Scientist: How does a small protein cover a site where aromatic and aliphatic side chains lie among charged ones, burying the greasy parts without stranding a charge away from water? The target is a bacterial Pleckstrin homology domain-containing protein from Aurantimicrobium.

Its sequence is: MPVVTLTNSTLHVEMSFWERVGSLSSNISIPLTSVVHATDDPTFIRHGLGFRVGGTGMPGFIAEGHFRKNGNRIFANWRRGEQVIVIELQGQKWDKLAIGCTDAKALATEINTAIAGLANN

The starting minibinder, of 68 residues, is: QRLLGPSIITAPKFVDLIKKEAENQPKGTTRFEGKDYDLYIFPASENEIAYVLLKGDIAILFFYEKDN

Folding the sequences together gives this model.
Amino acid sequence: MPVVTLTNSTLHVEMSFWERVGSLSSNISIPLTSVVHATDDPTFIRHGLGFRVGGTGMPGFIAEGHFRKNGNRIFANWRRGEQVIVIELQGQKWDKLAIGCTDAKALATEINTAIAGLANN
Amino acid sequence: QRLLGPSIITAPKFVDLIKKEAENQPKGTTRFEGKDYDLYIFPASENEIAYVLLKGDIAILFFYEKDN
Repeated sequence: MPVVTLTNSTLHVEMSFWERVGSLSSNISIPLTSVVHATDDPTFIRHGLGFRVGGTGMPGFIAEGHFRKNGNRIFANWRRGEQVIVIELQGQKWDKLAIGCTDAKALATEINTAIAGLANN
Repeated sequence: QRLLGPSIITAPKFVDLIKKEAENQPKGTTRFEGKDYDLYIFPASENEIAYVLLKGDIAILFFYEKDN
């Protein structure tokens, strides 16, 4: 399962060897100023990913790789049994990240709070 | 074992990483879609096994869930 962390105003997505190979991606680092919003959208894996252009996928079981929907570039790394956090970006290689996690609501709250803290300071 | 999201992927840039990871693994053989492949089996996570089929510059990944 990928690990999403916030350090020094940076959002990190750290993945195992097989998660990187299966998704055709290295670990991801995004400046928090490029993060627009995070949501716990349980339907996103079924309805939001669009067309897979690379990586590994089987509907309902695994979605990891590069997706495209309506001109959006979407990176996913999710397996059945995980919740999903959807992170909307600006000015990055990806427009959205859909990442498997244990508590998507708590993680979304943490990310959105960090974004709001930047705007108020 | 339960099959988790089988997908045929070709990733030339990742083939060298997979071949390096396989150097110390037992080599098997398997037939897939009428072709013979070298077969390697890895623990992908606590609950998943990666089956890797190698032929030339092509790698095919399958993931299987260990428990049901």

Colleague: The binder's first helix meets target F17, V21, L24 and S25, while its strands meet W18, T56 and F61. Binder E48 and E65 form salt bridges with target R79 and R80, respectively. All structures and outcomes here are computed predictions, unverified by experiment. Each variant is compared with the template, the best design so far.

Scientist: Does the variant with L to R at position 3 outperform the starting design?

Colleague: No, it is predicted to underperform. Binder L3 sits in a loop without a steady target contact, yet with arginine there the complex has no reliable arrangement. The contacts don't explain why.

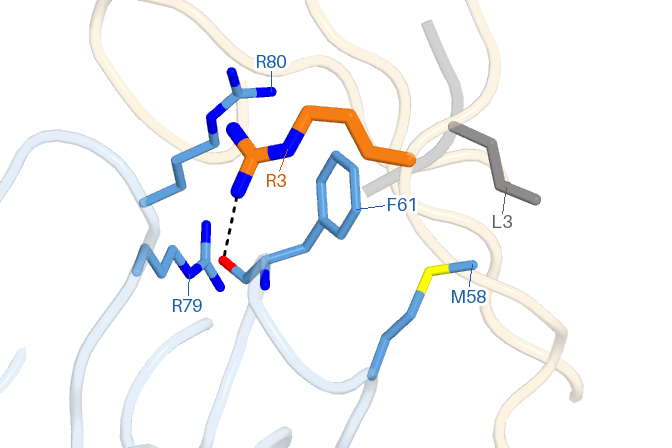
L to R at position 3 near target M58, F61, R79 and R80, with the old side chain gray, the new one orange and target residues blue. Dashes in these pictures mark polar contacts in a single prediction; a bond that most other predictions lack is treated as absent in the text.

Scientist: Is A to D at position 11 likely to harm binding?

Colleague: No, a large benefit is predicted, and this becomes the template. Neither residue at this loop position holds a target contact, and binder S7 loses its contact with target T56. Aspartate may stabilize the loop, but that is an inference.

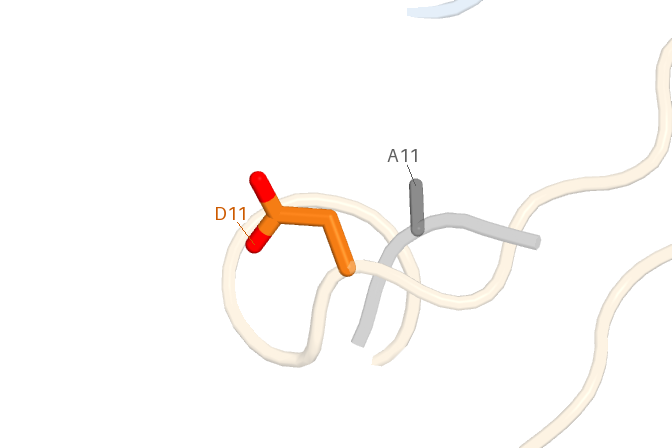
A to D at position 11, with the old binder laid onto the new pose and no target residue close enough to draw.

Scientist: Say we engineer F to E at position 14. Gain, loss, or no real change?

Colleague: A large predicted loss. From the first helix, binder F14 covers target V21, L24 and S25, and with glutamate the binder finds no dependable placement. A carboxylate probably makes a poor cover for that largely nonpolar patch.

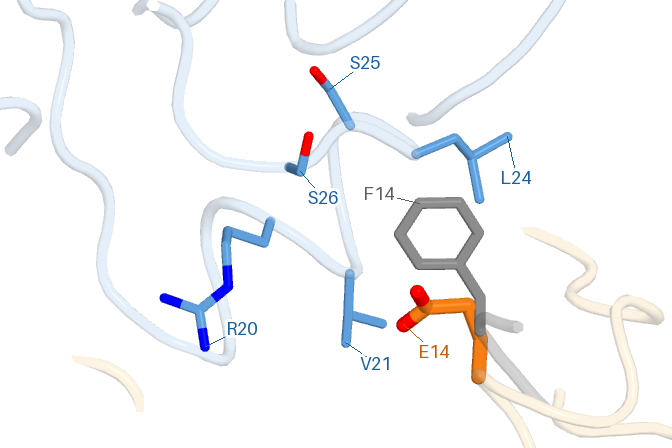
F to E at position 14, with target V21, L24 and S25.

Scientist: Does the variant with F to Y at position 42 outperform the template?

Colleague: No, it is predicted to do far worse. Binder F42, on the third strand, rests against target W18, whereas tyrosine leaves the docking uncertain. The added hydroxyl may lack room or a hydrogen-bond partner.

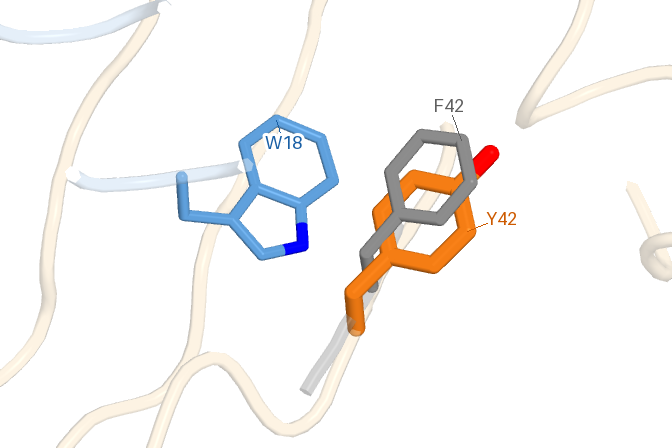
F to Y at position 42, with target W18.

Scientist: Is F to Q at position 42 likely to be harmful?

Colleague: Yes, harm is predicted, though less than with tyrosine. Glutamine still meets target W18, and binder L4 and F63 gain contacts with target F61 and I62, respectively. A flexible polar amide seems to fit without replacing the ring's nonpolar surface.

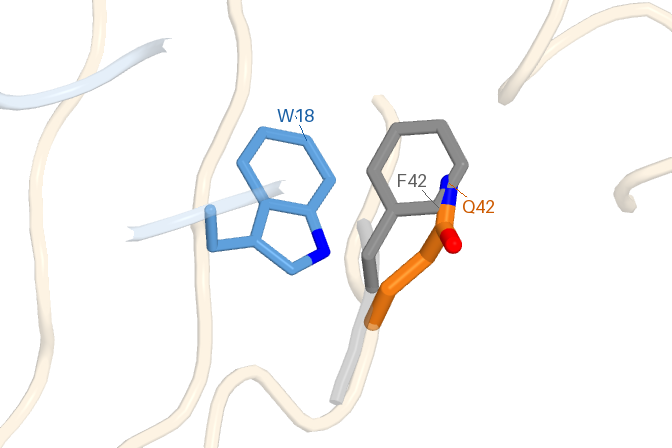
F to Q at position 42, with target W18.

Scientist: Suppose we make L to S at position 61. Gain, loss, or no real change?

Colleague: A large loss is expected. Binder L61, on the fifth strand, spans target W18 and V21, and the serine variant has no convincing bound position. A small polar side chain probably leaves a hollow in the hydrophobic interface.

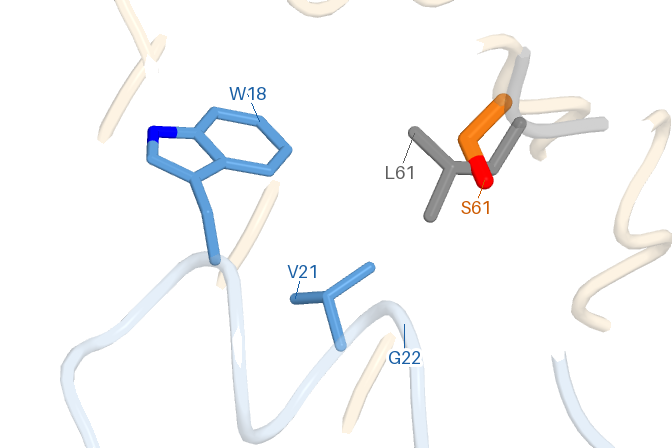
L to S at position 61, with target W18, V21 and G22.

Scientist: Does A to E at position 50 beat the template?

Colleague: No, it falls far short in the prediction. Binder A50, on the fourth strand, lies against target W18, and with glutamate no clear complex emerges. Both bulk and charge are plausibly unwelcome so close to the indole ring.

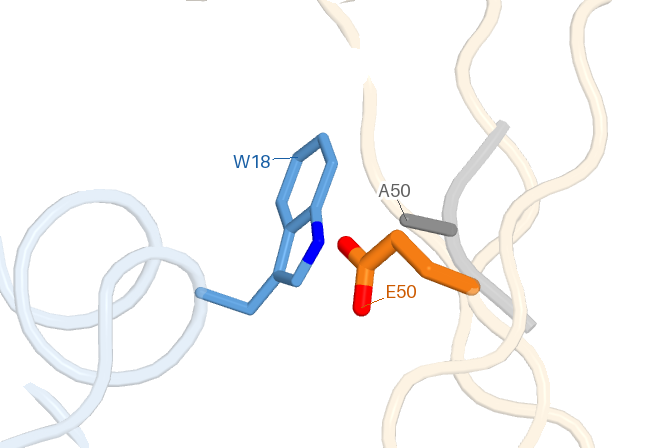
A to E at position 50, with target W18.

Scientist: Is R to L at position 2 likely to hurt binding?

Colleague: Yes, it is predicted to hurt greatly. In the template, this loop arginine leans on target F61, while leucine leaves the binder's placement unresolved. Arginine's reach and flat, charged tip may suit an aromatic neighbor better than a shorter, branched hydrocarbon does.

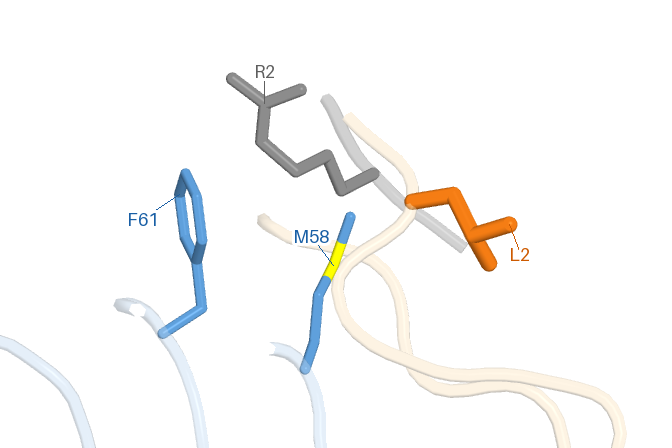
R to L at position 2, with target M58 and F61.

Scientist: Say we introduce F to L at position 42. Gain, loss, or neither?

Colleague: A predicted loss. Leucine keeps the contact with target W18, the backbone of binder P43 gains a hydrogen bond to that tryptophan, and binder S7 regains target T56. Even so, the variants here together suggest that a plain phenyl ring fits best.

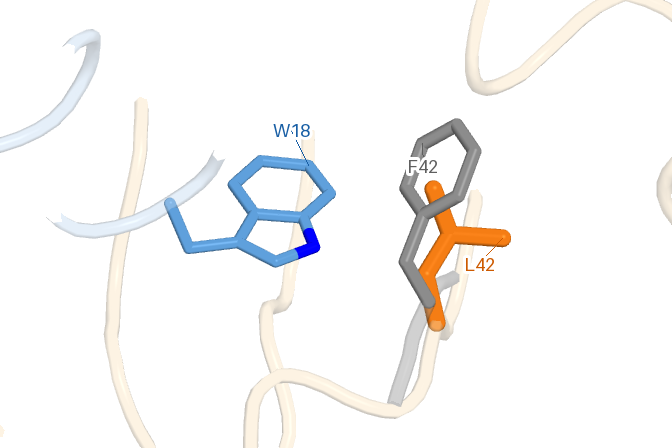
F to L at position 42, with target W18.

Scientist: Does the variant with A to L at position 44 outperform the template?

Colleague: No, its computed binding is far worse. Binder A44, on the third strand, also touches target W18, and with leucine the docking becomes unreliable. Since both residues are nonpolar, crowding is the likely cause.

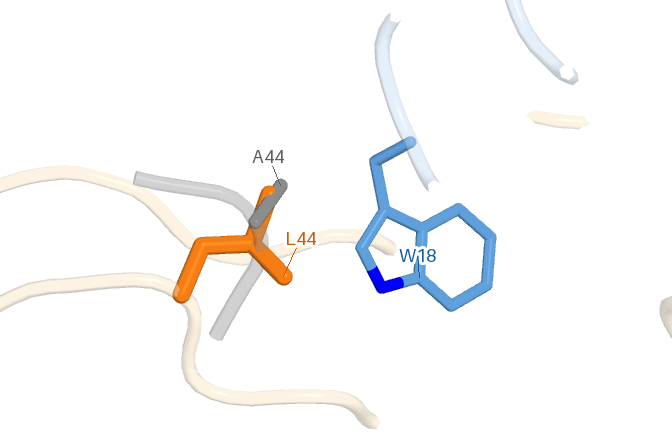
A to L at position 44, with target W18.

Scientist: Is F to T at position 63 likely to be harmful?

Colleague: Yes, severe harm is predicted. Binder F63 reaches from the fifth strand to target W18, G22 and T56. Threonine holds none of these steadily, and binder L61 also loses target V21. The large ring appears to bridge the target's helix and strand while supporting nearby packing.

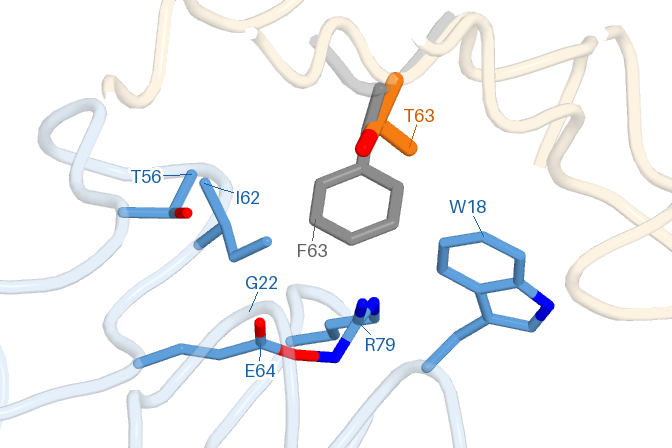
F to T at position 63, with target W18, G22, T56 and their neighbors.

Scientist: Say we engineer D to K at position 57. Gain, loss, or no real change?

Colleague: A predicted gain, so it joins D11 in the template. Neither side chain in this loop steadily touches the target. Elsewhere, target T56 gains contact with binder S7 and loses it with binder F63. The charge reversal may act indirectly, but the contacts don't settle the cause.

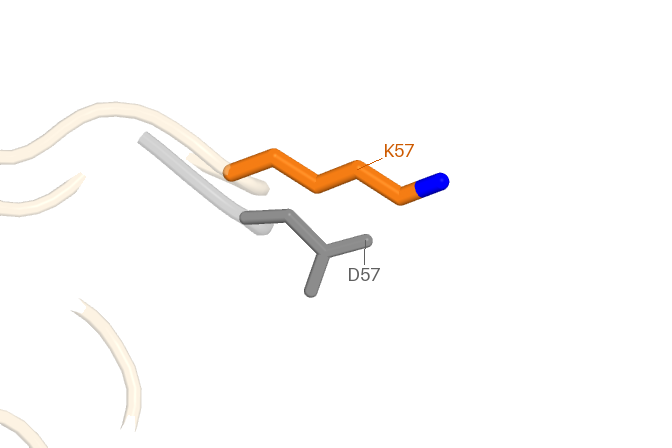
D to K at position 57, with no target residue close enough to draw.

Scientist: Does L to V at position 61 improve on that template?

Colleague: No, it is predicted to underperform badly. Valine still touches target W18 but no longer reaches V21. Taken with the serine variant, this suggests that the position needs leucine's length and shape as well as nonpolar character.

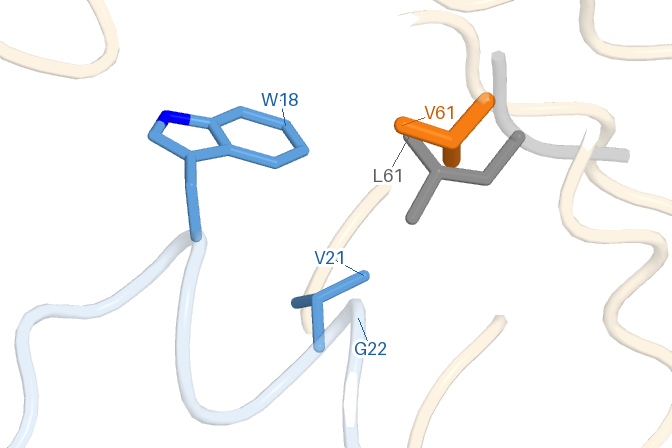
L to V at position 61, with target W18, V21 and G22.

Scientist: Is E to M at position 21 likely to harm binding?

Colleague: Yes, the expected harm is large. Binder E21, in the first helix, lies along target F17, and the methionine variant has no well-defined docking. Glutamate may offer its carbon stem to the ring while keeping its charge in water, though the contacts don't establish this.

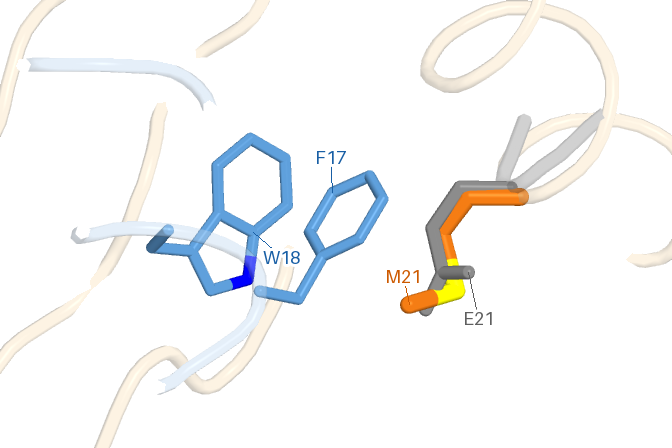
E to M at position 21, with target F17 and W18.

Scientist: Suppose we make P to K at position 6. Gain, loss, or no real change?

Colleague: A large predicted gain, and the mutation is kept. Proline on this first strand has no steady target contact, and lysine only grazes target G55, T56 and G57. Binder L3 now meets target M58, binder F63 trades target G22 for T56, and binder E65 loses its salt bridge to target R80. Replacing proline restores a backbone NH and may let the strand settle better, so the benefit need not come from lysine's charge.

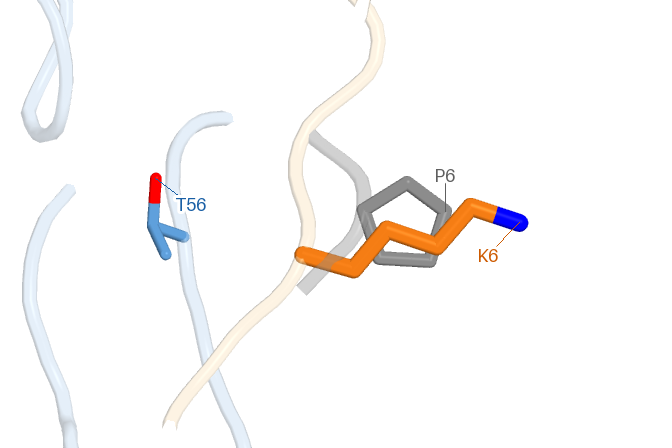
P to K at position 6, with target T56.

Scientist: Does the variant with F to Y at position 32 outperform the template?

Colleague: No, they are predicted to perform alike, and the template keeps F32. Neither ring on this second strand makes a lasting target contact, which probably explains why a hydroxyl is tolerated here, unlike at position 42.

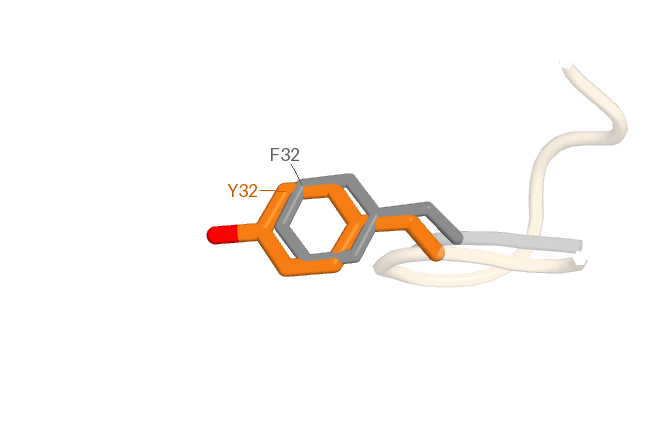
F to Y at position 32, with no target residue close enough to draw.

Scientist: Which design comes out best overall?

Colleague: The one combining A to D at position 11, D to K at position 57 and P to K at position 6. It is predicted to bind far better than the start, with a confidently modelled interface.

Its sequence is: QRLLGKSIITDPKFVDLIKKEAENQPKGTTRFEGKDYDLYIFPASENEIAYVLLKGKIAILFFYEKDN

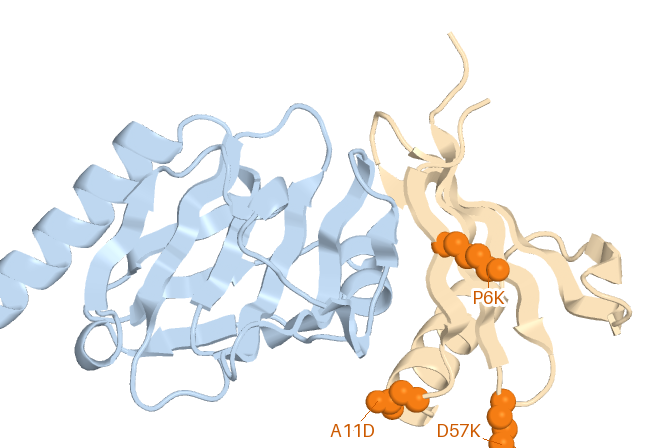
The whole final complex, with the target pale blue, the binder pale orange and side chains that differ from the start as orange spheres.

Scientist: So what does this target want from a binder?

Colleague: The predictions favor a closely fitted nonpolar cradle for target W18, with phenylalanine at binder positions 42 and 63, leucine at 61, and small alanines at 44 and 50. They also favor binder F14 over target V21, L24 and S25, binder E21 beside target F17, and binder R2 against target F61.

Other modelled contacts go untested by mutation. Binder V52 adjoins target W18, binder L4 covers target F61 and I62, binder S7 hydrogen-bonds to the backbone of target G55, and binder E48 pairs with target R79.

The predictions argue against putting charge on the nonpolar patches, resizing the cradle's side chains, or assuming that a greasy residue beats a charged one beside an aromatic ring. They favor preserving that interface and seeking gains at loop and strand positions with little direct target contact, as with binder K6, D11 and K57, although position 3 shows that such places are not always safe to change.